Mutating an antibody Fv against a SnoaL-like protein

The starting design was an antibody Fv modelled against a SnoaL-like domain-containing protein from Sphingomonadaceae, lying across a helix and the C-terminal tail of this target.

Target sequence: MTVSGLTDREQIYDLKVRYGRAVDTYDTDLMRSCFTEGATWRYDPIGGEGQLMRGWDEFSIFWAQMQEPMQCTHQFTNFTFDIQGDDAAYSCLLLAQHWPRDADFAGGKVPLFTVGGRYDSRARRTKSGWRIYEHRETTLWECGEAGAIWGQSG

Starting design: VH: QVQLQESGPGLVKPSQTLSLTCTVSGGSANDILVRDSWIRQPPGKGLEWIGVILFGGISFYSPSLKSRVSISWDTSKNQFSLKLSSVTPADTAVYYCARSYFGKTGKGENYWGQGTMVTVSS VL: QSALTQPPSVSGTPGQSVTISCAGANNNGRRLYGVSWYQQLPGTAPKLMIYKDNKRSSGIPDRFSGSKSGNTASLTISGLQAEDEADYYCASIEYFFTVVFGTGTKLTVL

Folding the sequences together gives this model.
């Protein structure tokens, strides 16, 4: 399904914006709508290589464990596209901020965790529109207090 | 009260696959933020993290072991298992299973099994 | 995945304070997140003492405290007692769900 008058790169950009909205609002149905059924996910840490997740069943558990303790914003810039018919590769830069879901902003000292990263992903055109089938995020830099969000509860 | 117990053979021959099971008993409703881990400790040496299985079956492994290790969950038996292939005497260790909870406010649970000694020898 | 660096041993006399350090590698890709400290008595499983850098587990005396500054975490044991003689391990969350332990420190109470 396409919006009249949008190019393929505009539609893929809108797909990535939908992904960002899904992660920032913890909307599991919206997140699932961004991907093909057999999609893969990989999140590479600084200087390393992340483990591949295949299909929604594997990703959904990771997704819940990352999302339940946090709130976040994701900003994407500097897109590039290589579109070949019904298949596309795209990349963009990421600036993401994370903080604990139970944070109290009164007083102004919220533990923050910031990621500067890059997405390198592939999408394909389906009868329902463009969908991501290969999702890769690489962390280029980070700072702050990841442990305040995802640390072991004692 | 959650309790964990490791089980499996105490002696494994080189080149075989080490297979251990951790039985989880006690506790209440499933919690999606549960993380179940295997850790080992060679005699006289420090702790080495092997890997974790998240609730629902996705596993993450130590980079140094990931080519030889798998961790899986058996819902019907409330158990998770470690398989370590192509063992050598360097894999001789006490093996622990553990359950931790992450990201939860007000729930501080960290449980370890008593450990089981596995010797890799001819 | 390199272990976090701890001193092999530390010692102290009853009533004094000791500090055990735990350092990540240089800032090329290793950060300390959600540091935990474990006490291991001979022949037993590790016991969680400190989590999320500086929070004590239930039942742990307040003479055990944790802190983190930069890429170094510390466990401080004040009012040292003979029963504190044990091995101590730090642990940190690596990116996402992997964990790394420290090399371990033997505390001797003289």
């Amino acid at each position: 399904m396409t919006v009249s008058g949008l190019t393929d790169r505009e539609q893929i950009y809108d797909l990535k914006v939908r992904y960002g909205r899904a992660v920032d609002t913890y909307d599991t149905d919206l997140m699932r709508s961004c991907f093909t059924e057999g999609a893969t996910w990989r999140y590479d840490p600084i200087g390393g290589e992340g483990q591949l997740m295949r299909g929604w069943d594997e990703f959904s558990i990771f997704w819940a464990q990352m999302q339940e303790p946090m709130q976040c914003t994701h900003q994407f810039t500097n897109f590039t596209f290589d579109i070949q018919g019904d298949d596309a590769a795209y990349s963009c830069l990421l600036l993401a901020q994370h903080w604990p879901r139970d944070a109290d902003f009164a007083g102004g000292k919220v533990p923050l965790f910031t990621v500067g990263g890059r997405y390198d992903s592939r999408a394909r055109r389906t009868k329902s529109g463009w969908r991501i089938y290969e999702h890769r995020e690489t962390t280029l830099w980070e700072c702050g207090e990841a442990g305040a969000i995802w640390g072991q509860s004692g | 009260q959650v309790q964990l117990q490791e089980s499996g053979p105490g002696l494994v021959k080189p080149s075989q696959t080490l297979s251990l099971t951790c039985t989880v008993s006690g506790g209440s409703a499933n919690d999606i933020l549960v993380r179940d881990s295997w850790i080992r400790q060679p005699p006289g040496k420090g702790l080495e993290w092997i890997g974790v299985i998240l609730f629902g079956g996705i596993s993450f492994y130590s980079p140094s072991l990931k080519s030889r290790v798998s961790i899986s969950w058996d819902t019907s038996k409330n158990q998770f298992s470690l398989k370590l292939s192509s063992v050598t005497p360097a894999d001789t260790a006490v093996y622990y299973c553990a359950r931790s909870y992450f990201g939860k406010t007000g729930k501080g649970e960290n449980y370890w099994g008593q450990g089981t000694m596995v010797t890799v020898s001819s | 995945q390199s272990a976090l660096t701890q001193p092999p041993s530390v010692s102290g006399t009853p009533g004094q304070s000791v500090t055990i350090s735990c350092a990540g590698a240089n800032n090329n890709g290793r950060r300390l997140y959600g540091v935990s400290w474990y006490q291991q008595l001979p022949g037993t499983a590790p016991k969680l003492m400190i989590y999320k850098d500086n929070k004590r587990s239930s039942g742990i005396p307040d003479r055990f405290s944790g802190s983190k500054s930069g890429n170094t975490a510390s466990l401080t044991i004040s009012g040292l007692q003979a029963e504190d003689e044990a091995d101590y391990y730090c642990a940190s969350i690596e990116y996402f769900f992997t964990v790394v332990f420290g090399t371990g420190t033997k505390l001797t109470v003289l």

Numbering is sequential along each chain. Binder residues are labelled heavy or light, and all others belong to the target. Heavy CDR1, heavy CDR2 and light CDR3 gathered around the helix bearing Ile61, Phe62, Gln65 and Met66, while heavy CDR3 and much of the light chain's contact surface followed the tail out to Gly154. All structures and effects described here were computed, not measured. Each trial began from the best design so far, called the template.

1. The first trial put asparagine in place of heavy Val34, whose backbone hydrogen-bonded to Gln65 from CDR1. Predicted binding deteriorated sharply. The asparagine only grazed Gln65, and heavy CDR3 lost contacts along the tail, although light Tyr95 gained some elsewhere. The branched valine may have held the loop in a shape that presented its backbone to Gln65.

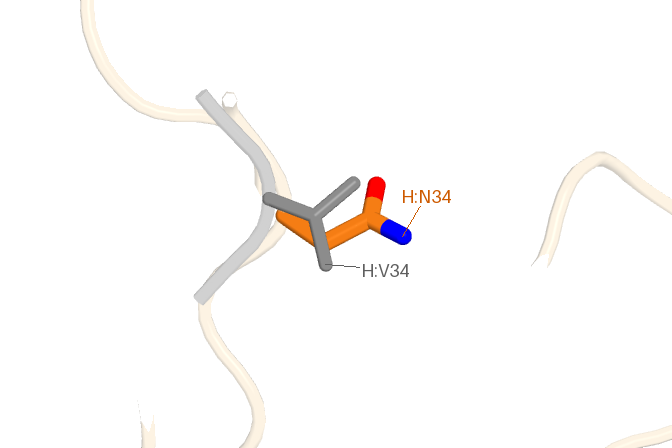
Asparagine (orange) in place of heavy Val34 (gray), with no target residue, otherwise blue, close enough to be drawn. Dashes in these pictures mark polar contacts in a single prediction; only those that persist from model to model count as bonds in the text.

2. Next came glutamine in place of heavy Arg35, which also hydrogen-bonded to Gln65. Relative to the template, modelled binding improved, and the mutation was carried forward. Glutamine kept the bond and light Tyr95 settled against Tyr43, while heavy CDR3 gave up its hydrogen bonds to Ser153. A neutral amide probably served Gln65 without the cost of fitting arginine's bulk and charge into the interface.

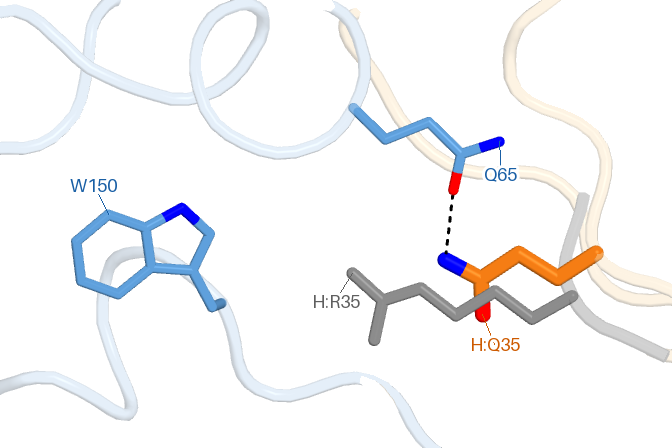
Glutamine in place of heavy Arg35, with target Gln65 and Trp150.

3. Arginine was tried in place of heavy Tyr101, a CDR3 residue that brushed Gln152. This made a roughly equivalent binder in the prediction, and the template stood. Arginine found no lasting partner, though heavy Gln35 gained a hydrogen bond to Ser153 and light Ser36 met Gln152. Neither side chain seemed to contribute much directly.

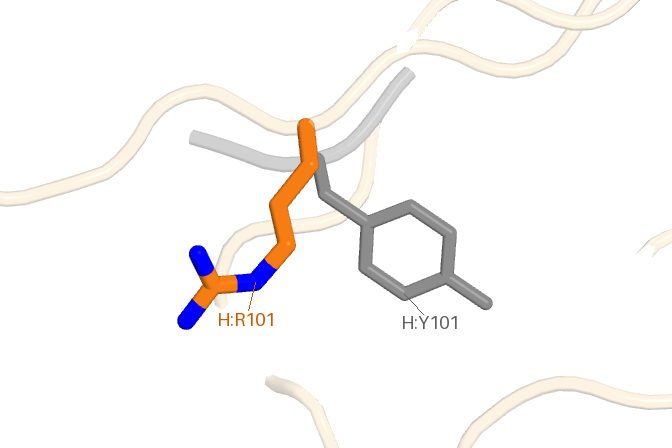
Arginine in place of heavy Tyr101, with no target residue near enough to show.

4. Serine went in place of light Tyr33, which rested against Phe113 and Ala146 from CDR1. The mutant was predicted to hold the target far less well than the template and was dropped. Serine hydrogen-bonded to the backbone of Gly147, but that small polar contact apparently could not replace the broad packing surface of a ring.

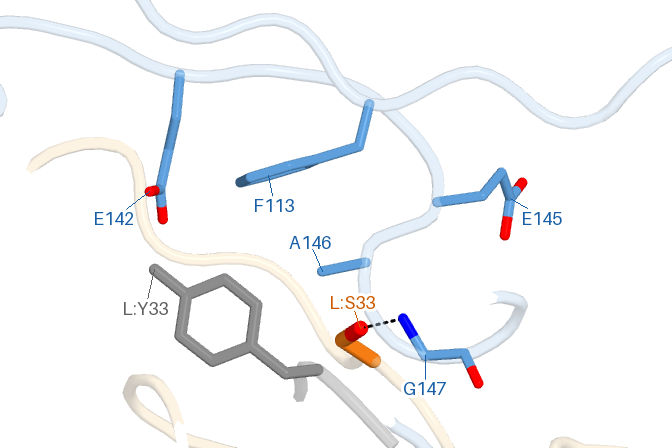
Serine in place of light Tyr33, with target Phe113, Glu142, Ala146 and Gly147.

5. This trial put phenylalanine in place of light Lys52, a CDR2 residue that lay against Gly151 and shared a backbone hydrogen bond with it. The predicted outcome was a large loss of affinity, so lysine stayed. The mutant could not be placed reliably on the target, leaving no contacts to interpret. A rigid ring may have obstructed the close approach of the backbones, but that is conjecture.

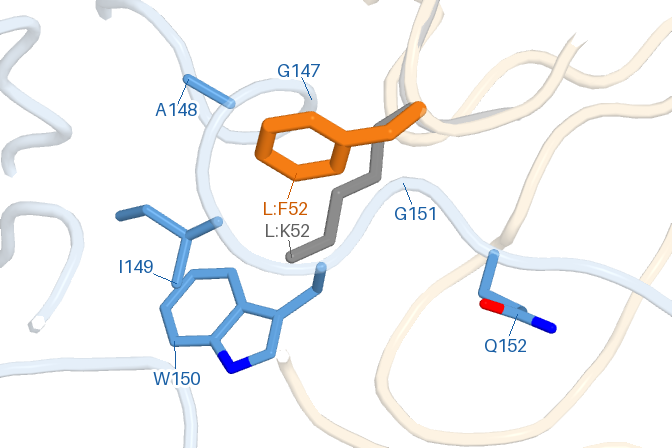
Phenylalanine in place of light Lys52, laid onto the earlier design's pose beside target Gly147 through Gln152.

6. Aspartate was introduced in place of light Phe97, which sat against Phe62, Gln65 and Met66 from CDR3. The mutation was expected to weaken the complex greatly and was not kept. Aspartate made only glancing contact with Phe62. It probably paid both for lost aromatic packing and for bringing a charge to a largely hydrophobic patch.

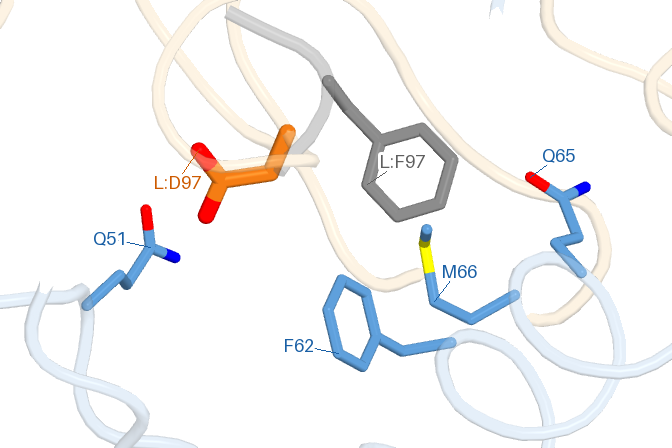
Aspartate in place of light Phe97, with target Gln51, Phe62, Gln65 and Met66.

7. In the same loop, arginine went in place of light Tyr95, which lay along Tyr43, Asp44 and Pro45 and hydrogen-bonded to the backbone there. Computed binding deteriorated severely, and tyrosine was retained. No trustworthy arrangement of the complex emerged, so the cause remained uncertain. A flexible, charged side chain may have been a poor substitute for a ring that could both pack and position a hydroxyl.

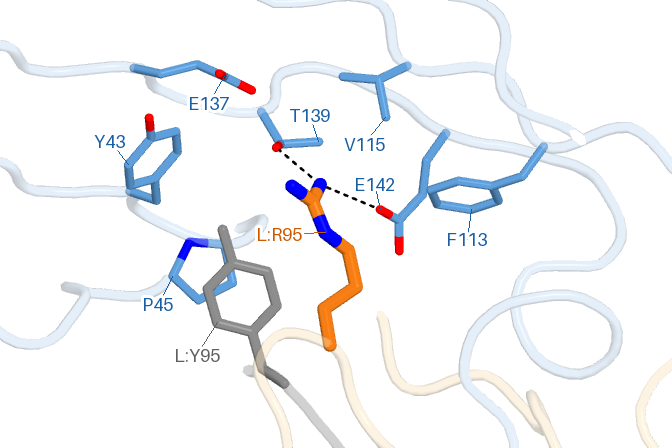
Arginine in place of light Tyr95, with target residues including Tyr43, Pro45, Phe113 and Glu142.

8. Lysine was tried in place of heavy Ser100, which skimmed Gln152, Ser153 and Gly154 from CDR3. Against the template, predicted binding fell steeply, and the mutation was discarded. Lysine did pack against Gln152, so the contacts did not explain the loss. There may have been too little room or solvent for a long, charged side chain.

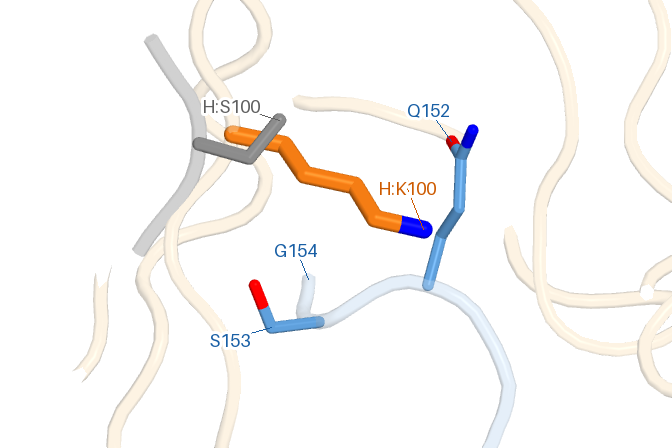
Lysine in place of heavy Ser100, with target Gln152, Ser153 and Gly154.

9. Glycine went in place of heavy Phe55, a CDR2 residue in marginal contact with Ile61 and Gln65. This made a better predicted binder, which became the template. Glycine's contacts were just as marginal. Heavy Leu54 left Ile61, and light Tyr95 traded packing against Asp44 for Gly50. None of that clearly accounted for the gain, but shedding an underused ring or freeing the backbone may have let the loop relax.

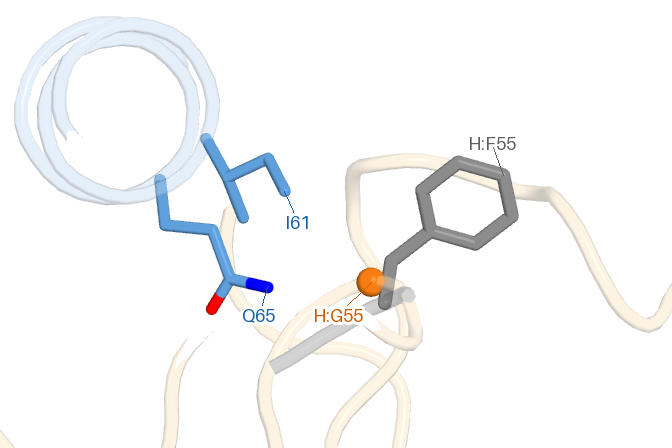
Glycine in place of heavy Phe55, with target Ile61 and Gln65.

10. Further along CDR2, threonine was put in place of heavy Phe60, which leaned on Gln51 and Phe62. The mutant was modelled as sticking to the target far worse than the template and was set aside. Threonine scarcely reached Gln51 and lost Phe62. Unlike the ring removed in the previous trial, this one apparently filled useful space at the interface.

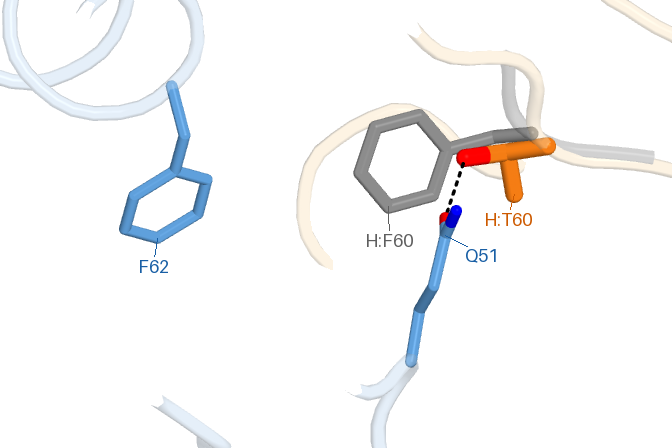
Threonine in place of heavy Phe60, with target Gln51 and Phe62.

11. Serine was tried in place of light Phe97, still seated against Phe62, Gln65 and Met66. The prediction was a loss of affinity, and phenylalanine stayed. Serine made no persistent contact, and light Tyr95 lost both its hydrogen bond to the Tyr43 backbone and its contact with Gly50. Since a neutral replacement also fared poorly, the missing ring probably explained part of aspartate's earlier effect.

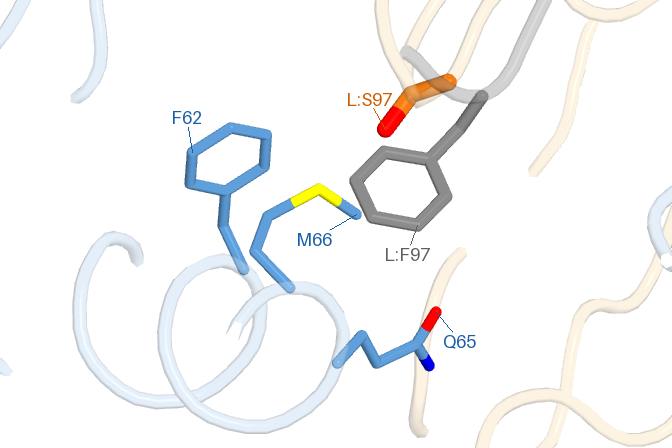
Serine in place of light Phe97, with target Phe62, Gln65 and Met66.

12. Asparagine went in place of light Ser36, a CDR1 residue just within reach of Gln152. The complex was expected to be about as stable as before, so the template remained. Asparagine packed against Gln152, which also gained a hydrogen bond with the backbone of light Ala91. However, light Tyr33 lost its backbone bond to Gly147 and light Lys52 its packing against Gly151, so the changes plausibly cancelled.

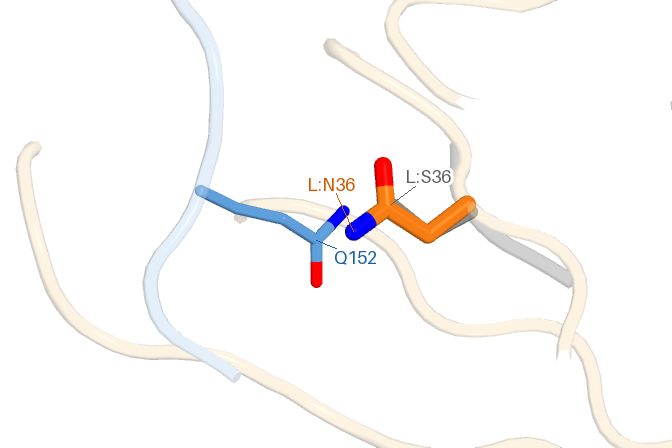
Asparagine in place of light Ser36, with target Gln152.

13. This trial put tyrosine in place of heavy Glu109, a CDR3 residue with no stable partner on the target. Predicted binding deteriorated greatly, and glutamate was kept. Tyrosine found no partner either, but the Fv shifted on the target, losing the backbone bond from light Tyr33 to Gly147 and the contact of light Tyr95 with Gly50. The effect was presumably indirect, perhaps through loop shape or the pairing of the chains.

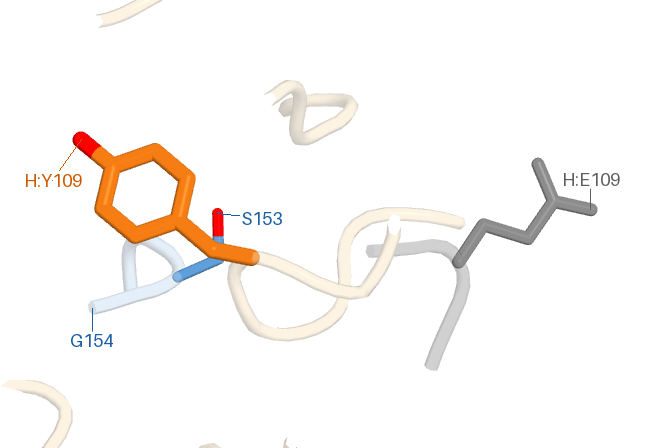
Tyrosine in place of heavy Glu109, with the old binder laid onto the new pose near target Ser153 and Gly154.

14. Leucine was introduced in place of heavy Ile58, which nestled against Met53, Glu58 and Ile61 from CDR2. Relative to the template, computed binding improved, and leucine was carried forward. It kept those partners and also reached Phe62. Heavy Lys104 met Glu68, and light Tyr95 hydrogen-bonded to the Gln51 backbone, though light Tyr33 lost its bond to Gly147. Moving the side-chain branch outward probably gave a closer fit to this hydrophobic patch.

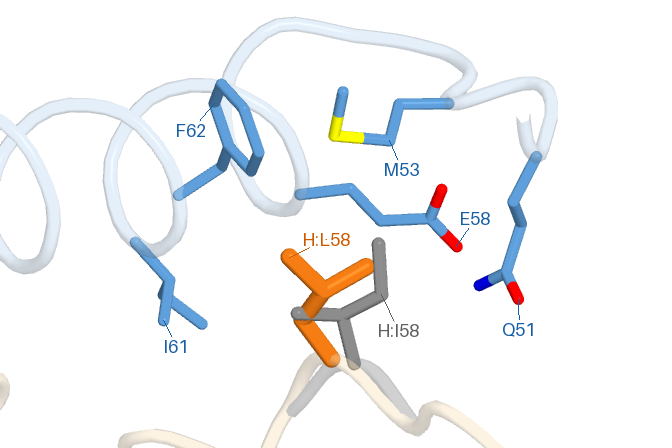
Leucine in place of heavy Ile58, with target Met53, Glu58, Ile61 and Phe62.

15. Leucine went in place of light Ile93, a CDR3 residue lying against Gly151. This gave a comparable predicted binder and was not adopted. Leucine packed against Gln152 instead, heavy Ile39 reached Gly154, and light Tyr33 regained its bond to Gly147 as light Tyr95 lost its bond to Gln51. The tail seemed to accommodate either isomer.

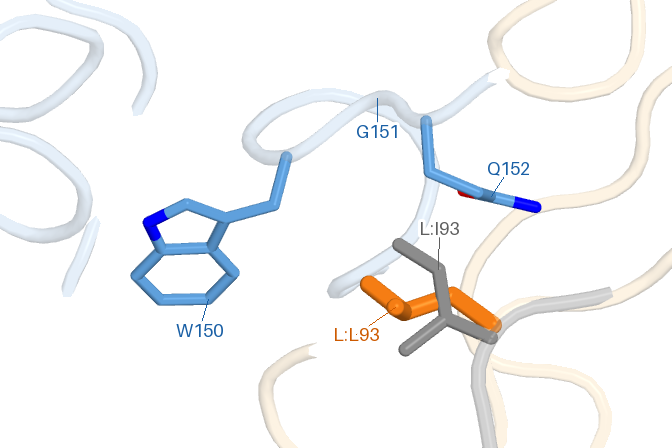
Leucine in place of light Ile93, with target Trp150, Gly151 and Gln152.

16. Lysine was put in place of heavy Ser59, whose backbone hydrogen-bonded to Gln51 from CDR2. The mutant was predicted to grip the target far worse than the template and was rejected. That bond survived, but heavy Ile32 left Ile61, and heavy Leu33 lost Ala64 and its backbone bond to Gln65. New packing by heavy Leu54 and heavy Phe102 apparently did not make up for the loosening of heavy CDR1.

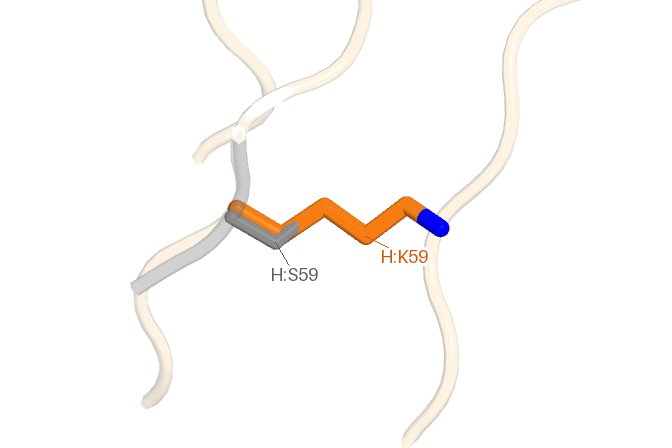
Lysine in place of heavy Ser59, with no target residue close enough to appear.

The best design overall carried glutamine in place of heavy Arg35, glycine in place of heavy Phe55 and leucine in place of heavy Ile58. It was predicted to bind far better than the starting design, with a confidently modelled interface.

Final design: VH: QVQLQESGPGLVKPSQTLSLTCTVSGGSANDILVQDSWIRQPPGKGLEWIGVILGGGLSFYSPSLKSRVSISWDTSKNQFSLKLSSVTPADTAVYYCARSYFGKTGKGENYWGQGTMVTVSS VL: QSALTQPPSVSGTPGQSVTISCAGANNNGRRLYGVSWYQQLPGTAPKLMIYKDNKRSSGIPDRFSGSKSGNTASLTISGLQAEDEADYYCASIEYFFTVVFGTGTKLTVL

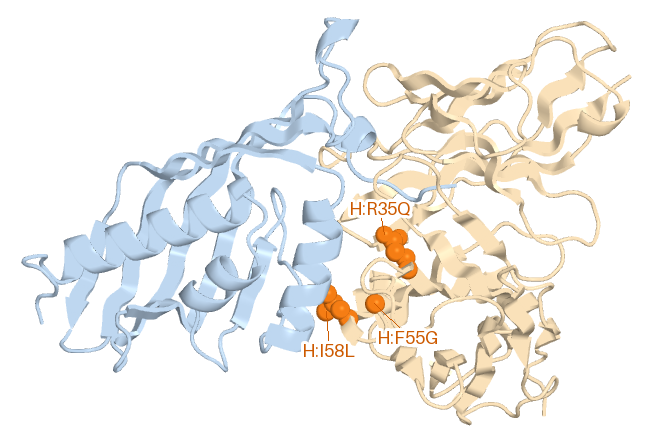
The whole final complex, with the target pale blue, the binder pale orange and the side chains that differ from the start as orange spheres.

The predictions favored hydrophobic packing around the target helix, with neutral hydrogen-bonding partners for Gln65. That meant leucine at heavy 58 against Met53, Ile61 and Phe62, phenylalanine at light 97 against Phe62 and Met66 alongside the untested light Phe96, and glutamine at heavy 35 joining the heavy CDR1 backbone at Gln65. Aromatic rings were also preferred on the flanks: heavy Phe60 by Gln51, light Tyr95 by Pro45 and light Tyr33 by Ala146. At heavy 55, where the ring hardly met the target, glycine did better.

The modelled results argued against replacing well-packed rings with small polar or charged residues, and against lysine at heavy 59 or heavy 100. They also favored keeping heavy Val34, light Lys52 and heavy Glu109, although each was tested against only a single alternative. Near the tail, the mutations at heavy 101, light 36 and light 93 rearranged contacts without improving predicted binding, whereas every mutation retained lay where the heavy chain met the helix.